Target, an MFS transporter permease from bacteria: MAEKSRAIVIEKDKAVFWLDENGCWHNETGKFRHPKIIQHFHACIKRDRQGYYLGQKNGKITEKVYFPYEDQALFVFNVIFQNDVTLVLNTKKQVKLKPRKLFIKNDCLYMNMGEEIIKFAEQGLMKIARLLEEENDRLFIRVKKRRYQIPAIDDVSASS

Starting minibinder: KESFEEFLEELEEIYRKAVEKLAKSGGGGDDEEDIEALFSILVNLVFEEGPPEDEFERFLRRLRRLRRRRRRRRRRRR

The predicted pose of the binder on its target:
Amino acid sequence: MAEKSRAIVIEKDKAVFWLDENGCWHNETGKFRHPKIIQHFHACIKRDRQGYYLGQKNGKITEKVYFPYEDQALFVFNVIFQNDVTLVLNTKKQVKLKPRKLFIKNDCLYMNMGEEIIKFAEQGLMKIARLLEEENDRLFIRVKKRRYQIPAIDDVSASS
Amino acid sequence: KESFEEFLEELEEIYRKAVEKLAKSGGGGDDEEDIEALFSILVNLVFEEGPPEDEFERFLRRLRRLRRRRRRRRRRRR
């Protein structure tokens, strides 16, 4: 027998909250300030075919608040250096660094995970920087004695 | 405790602004559900912090008041 669940949905165009290009939460008043509020909003980020939303189950009801975001919804906030290099996302999820999936766009570092793209926030970039090497205007990352070039990808078809 | 009051104050402001924006959008029959969903999300955040029962109930009453004031203002404009 199918589950009896309902969804309450706030559509993205309501824009009651949004995520800026640096991974900061906003409303019409400005940036959220209290760390516990910010952490909770990040931890509630989920995704489905319609996009990213703040998700919560309240009993049998699923509540989804879709939100616009200026660049990406997923950010690297921290990096753990052990046997592997582990990226800690704003959502608290941990993913393994995949050097061949990195790219630079508009001076920002990203990792391509297929249907999702993860952006390095400033704090994450500061943590990963010790693995980065620059040579002849090319950027590389060194992981386990191997060096991988990080490609730069332009946004437009015509460079200026 | 003083940090907790700042937490509640900002959370109430966030809720108030969200309710105002939903009222301005004036979309279909979902306004009540949208407002209740926001209420639920923010209430759960406060609940997870584990406040004394009287502080939690006081917070709930303040949010309900903000929601009720918004409905009366909308009714006057119509």

All structures and binding changes described here are computed predictions, not measurements.

## Design 1: A37→F

Binder A37, in the second helix, rests against target E63 and is replaced with phenylalanine. The design ranks far lower than the starting sequence, and the mutation is dropped. No reliable binding arrangement emerges, possibly because an aromatic ring cannot fit where a methyl group sits close to the target.

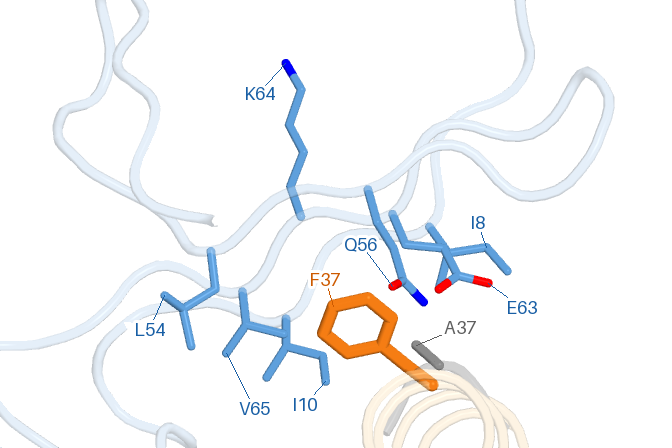
A37→F, with the old side chain in gray, the new one in orange, and target residues including I10, Q56 and E63 in blue. These views use one predicted model apiece and draw its polar contacts as dashes; the text goes by what most predictions agree on, which may be fewer bonds.

## Design 2: I35→L

Binder I35, also in the second helix, makes no lasting contact with the target. Changing it to leucine leaves predicted affinity about the same, so the starting sequence stays. Leucine does not engage the target either, which probably explains why the swap is tolerated even though a few contacts shift elsewhere.

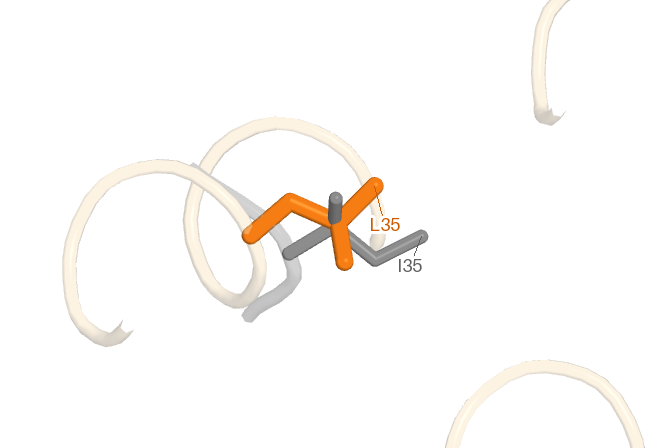
I35→L, with no target residue near enough to be drawn.

## Design 3: E33→Q

In the second helix, binder E33 forms a salt bridge with target R6. Glutamine keeps roughly the same shape without the charge. This mutation is expected to reduce affinity sharply and is not adopted. The binder can no longer be placed with confidence, suggesting that the starting sequence depends on this charge pair.

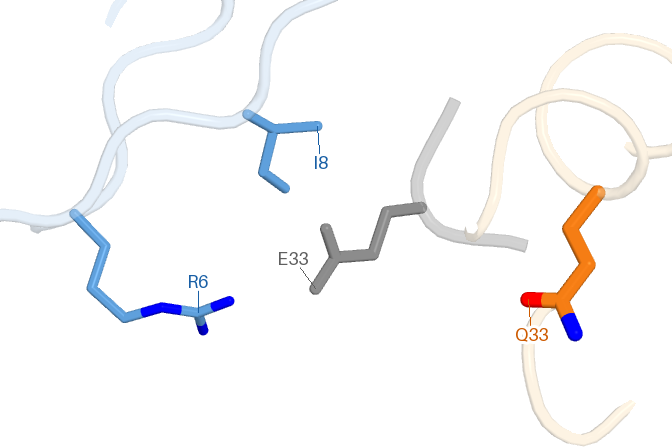
E33→Q beside target R6 and I8, with the variant laid onto the earlier design's pose.

## Design 4: S3→D/D30→Q/E33→Q

Here E33→Q is combined with two other mutations. Binder S3, early in the first helix, only grazes target H34. In the second helix, binder D30 has no stable partner on the target, while E33 pairs with target R6. The combination ranks higher and becomes the best design so far.

Binder D3 now hydrogen bonds with target H34, including through the backbone, and binder Q30 and Q33 lightly touch target V9 and I8, respectively. The added hold on H34 may offset the missing salt bridge, but neither S3→D nor D30→Q is tested alone, so the credit cannot be assigned. A mutation that is costly by itself can still belong to a favorable combination.

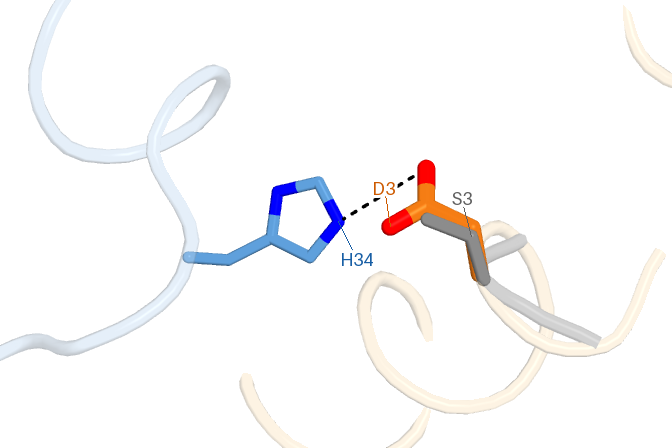
S3→D beside target H34.

## Design 5: E10→R

From the first helix, binder E10 hydrogen bonds to the backbone of target loop residues R33 and H34 and lies against R33 and I37. With arginine here, the design ranks far below the best design so far, and E10 is retained. The prediction yields no dependable complex. A carboxylate can accept hydrogen bonds from backbone NH groups, whereas arginine cannot, and its positive charge may also be repelled by target R33.

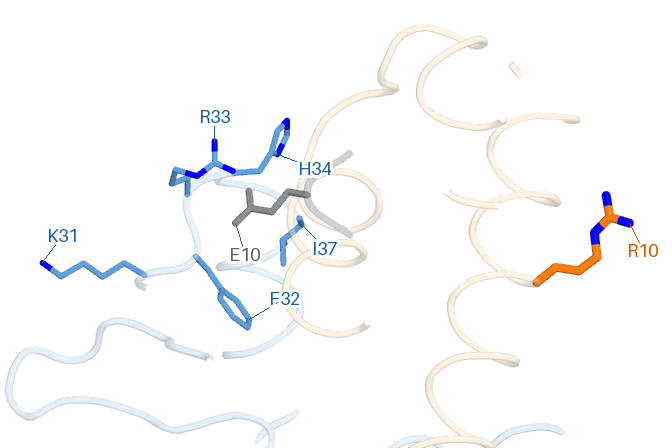
E10→R near target R33, H34 and I37, with the variant superimposed on the earlier design's pose.

## Design 6: D34→L

Binder D34, in the second helix, holds a charged group against the nonpolar target I10. Substituting leucine is expected to enhance affinity, and the mutation is carried forward.

L34 touches the same residue, but a hydrocarbon side chain probably suits it better, since it avoids the cost of stripping water from a carboxylate. Other contacts rearrange as well. Binder K17 meets target T29 and binder I41 meets target L54, while binder I14 and A18 lose touch with target F17.

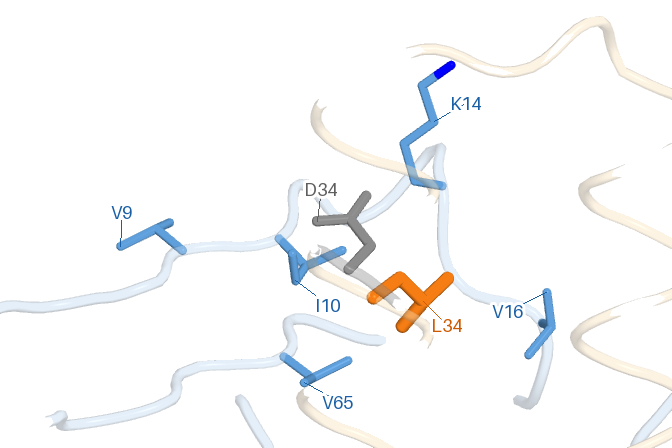
D34→L among target V9, I10, K14, V16 and V65.

## Design 7: I14→V

Binder I14, in the first helix, sits against target F32 and I37. Valine shortens it by one carbon. Predicted affinity falls steeply, so isoleucine stays. V14 still reaches F32 but loses I37, and binder I41 separates from target L54. The smaller side chain appears to leave this hydrophobic patch underfilled.

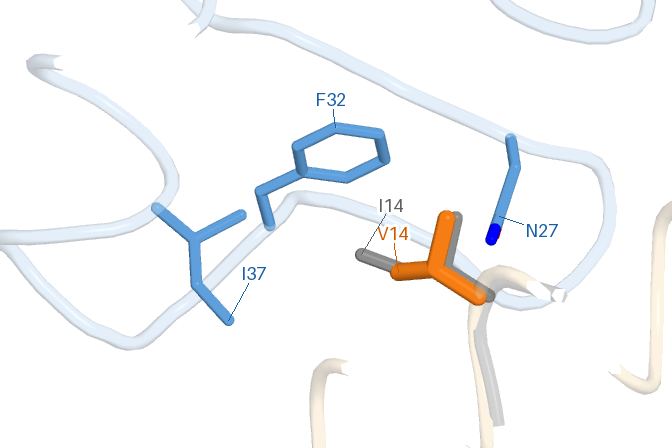
I14→V near target N27, F32 and I37.

## Design 8: E10→L

Leucine replaces binder E10, which bonds to the backbone of target R33 and H34 and also touches target I37. The design ranks much lower and is set aside. Its position on the target is uncertain. Leucine could in principle lie against I37, but its side chain forms no hydrogen bonds, so the loss seen with arginine probably involves more than charge repulsion.

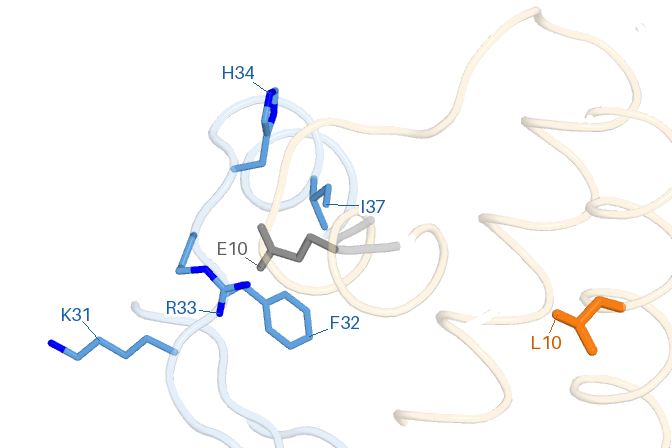
E10→L near target R33, H34 and I37, with the variant placed in the earlier design's pose.

## Design 9: L45→P

Binder L45, in the second helix, contacts target I37 and H40. Mutation to proline is expected to reduce affinity greatly, and leucine is kept. No convincing bound structure is found. Proline lacks the backbone NH needed for helical hydrogen bonding, so it likely distorts the helix in addition to removing leucine's contacts.

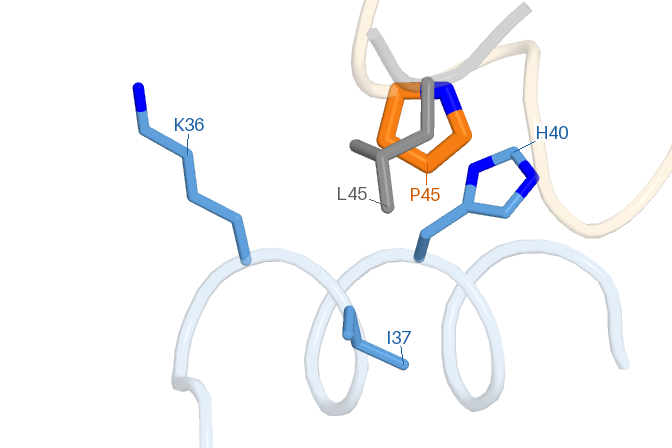
L45→P beside target K36, I37 and H40.

## Design 10: I14→F

Binder I14, still against target F32 and I37, is now changed to phenylalanine. The result ranks higher and takes over as the best design so far.

F14 keeps target F32 and trades I37 for target F17, N27 and F41. Elsewhere, binder N44 gains a hydrogen bond to target Q56. The larger ring probably fills a pocket lined by the target's own aromatic rings, a reading that also fits the loss with the smaller valine.

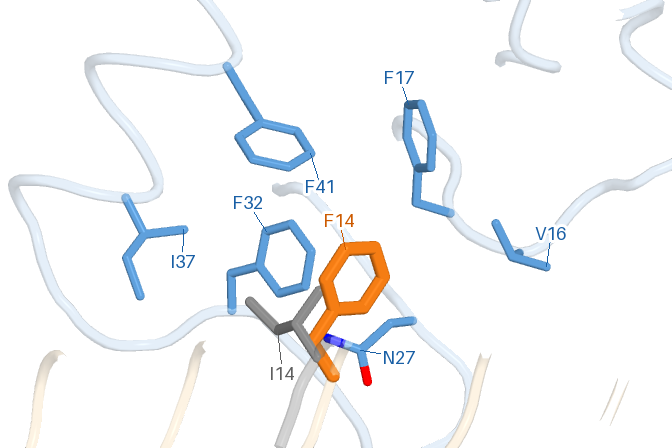
I14→F among target residues including F17, N27, F32 and F41.

## Design 11: K21→Q/D31→S/I41→L

Binder K21, in the first helix, forms a salt bridge with target E28 and a hydrogen bond to the backbone of target A15. In the second helix, binder D31 pairs with target K14, and binder I41 leans on target Q56. Together, the three mutations rank far lower, and none is kept.

Q21 touches target V16 and E28 but makes neither of lysine's polar interactions, and S31 has no persistent contact. L41 adds contacts with target H40 and F41, while binder D3 and E10 lose some of their bonds to the target loop at R33 and H34. The lost salt bridges and hydrogen bonds may outweigh the extra packing, although the individual mutations cannot be judged separately.

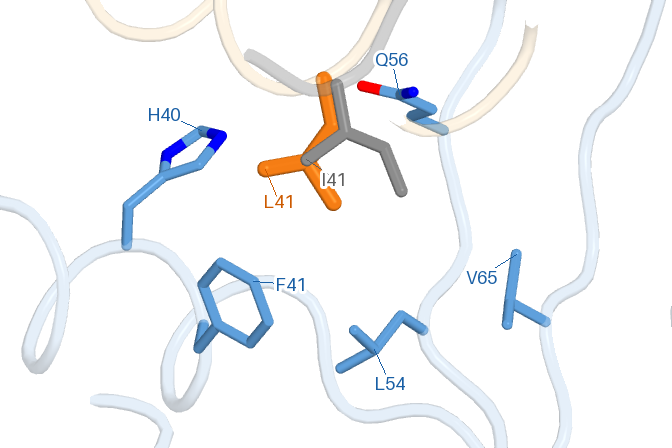
I41→L near target H40, F41, L54, Q56 and V65.

## Design 12: E49→D

Binder E49, in the second helix, makes a salt bridge with target K36. Aspartate offers the same charge on a shorter side chain. The ranking is essentially unchanged, and E49 remains. D49 preserves the salt bridge, presumably because the flexible lysine can accommodate either length.

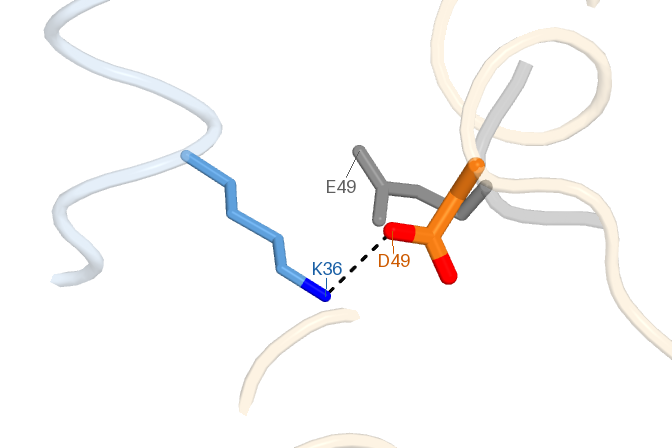
E49→D beside target K36.

## Design 13: Q33→W

Binder Q33 now lies against I8 and I10 on a target strand. With tryptophan in its place, expected affinity drops markedly, so glutamine stays. The model finds no trustworthy placement for the binder. Although the neighboring isoleucines are hydrophobic, there may be too little room for a rigid double ring.

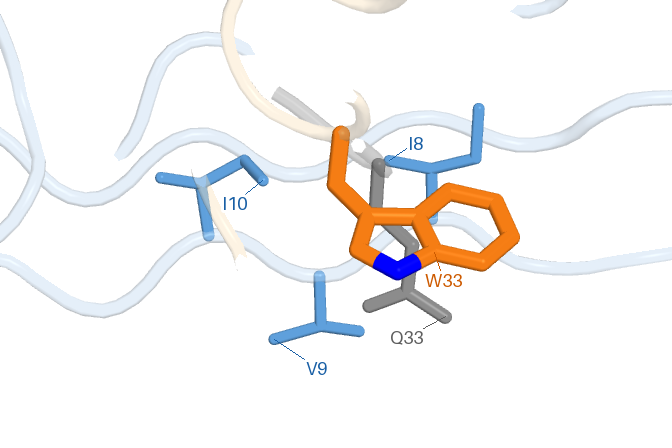
Q33→W beside target I8, V9 and I10.

## Design 14: L11→Q/E13→D/E48→L

In the first helix, binder L11 contacts target I37 and binder E13 contacts target T29. In the second, binder E48 just brushes target H40. This triple mutant ranks far below the best design so far and is discarded.

The predicted complex is too uncertain to show new contacts. Placing polar glutamine against I37 is a plausible cause, but either of the other mutations could contribute.

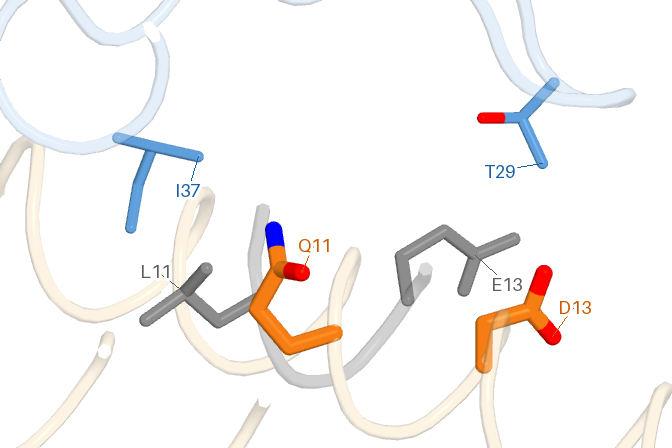
L11→Q/E13→D near target T29 and I37.

## Design 15: S40→R

Binder S40, in the second helix, hydrogen bonds to target N58 and E63. Arginine at this position is expected to enhance affinity, and it joins the best design so far.

R40 lies along N58 and forms a salt bridge with E63, while binder I41 gains contact with target F41. The new positive charge also comes close to target R6, but attraction to E63 and the added packing appear to outweigh that repulsion.

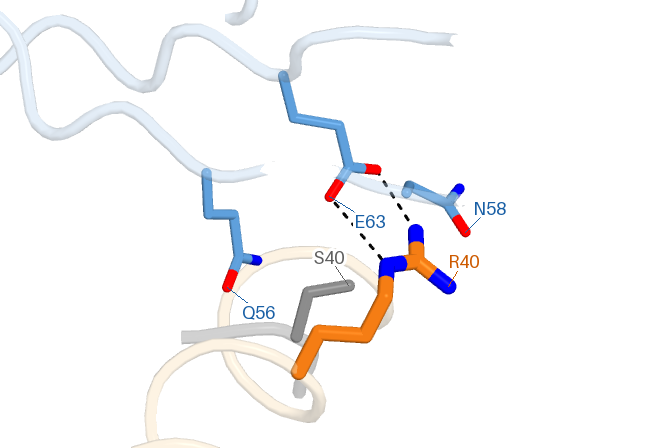
S40→R beside target Q56, N58 and E63.

## Design 16: E10→M

Binder E10 still bonds to the backbone of target R33 and H34 and rests against R33 and I37. Methionine is similarly long and flexible but uncharged. The design ranks far lower, so glutamate is retained. As with arginine and leucine, no credible bound arrangement appears. All three lack the carboxylate, which points to its hydrogen bonds with the target loop as the likely requirement.

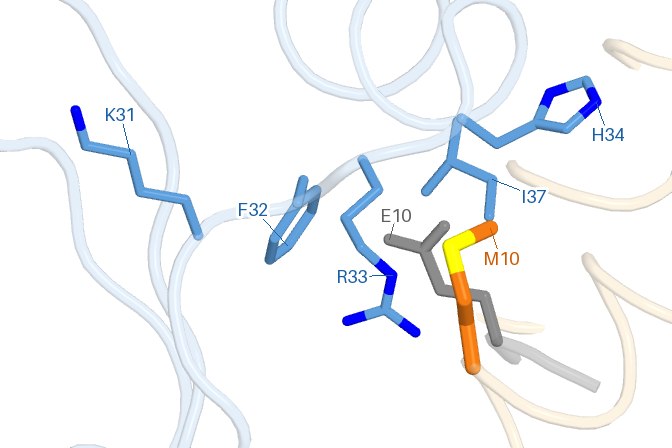
E10→M near target R33, H34 and I37, with the variant overlaid on the earlier design's pose.

## What the predictions favor

The best design overall is design 15, which carries S3→D/I14→F/D30→Q/E33→Q/D34→L/S40→R. It ranks far higher than the starting minibinder, and its interface is predicted with confidence.

Final sequence: KEDFEEFLEELEEFYRKAVEKLAKSGGGGQDEQLIEALFRILVNLVFEEGPPEDEFERFLRRLRRLRRRRRRRRRRRR

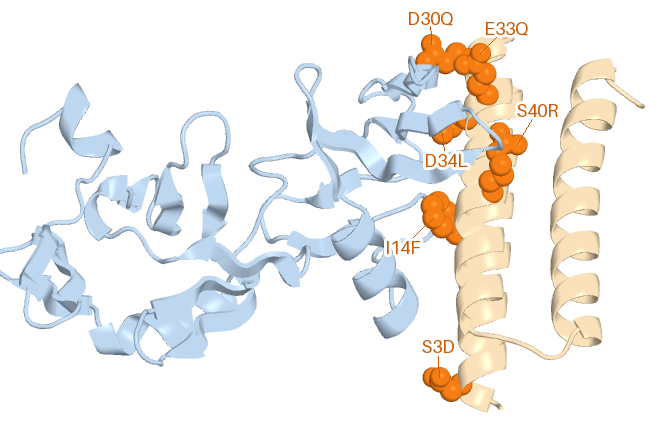
The final complex, with the target in pale blue, the binder in pale orange, and side chains that differ from the start as orange spheres.

On the binder's first helix, the predictions favor glutamate at position 10 to bond with the backbone of target R33 and H34, and phenylalanine at 14 to fit among target F17, F32 and F41. On the second, they favor leucine over aspartate at 34, against target I10, and arginine at 40, opposite target E63. Small alanine suits position 37, leucine suits 45, and either acidic residue at 49 pairs with target K36.

Other preferences rest on combined mutations and are less certain. These are a nonpolar binder L11 against target I37, binder K21 paired with target E28, and binder D3 beside target H34. Glutamine at 33 is favored over glutamate only in the company of D3 and Q30.

The predictions argue against removing the carboxylate at binder position 10, shrinking the side chain at 14, placing bulky aromatic rings at 33 or 37, and interrupting the second helix with proline at 45.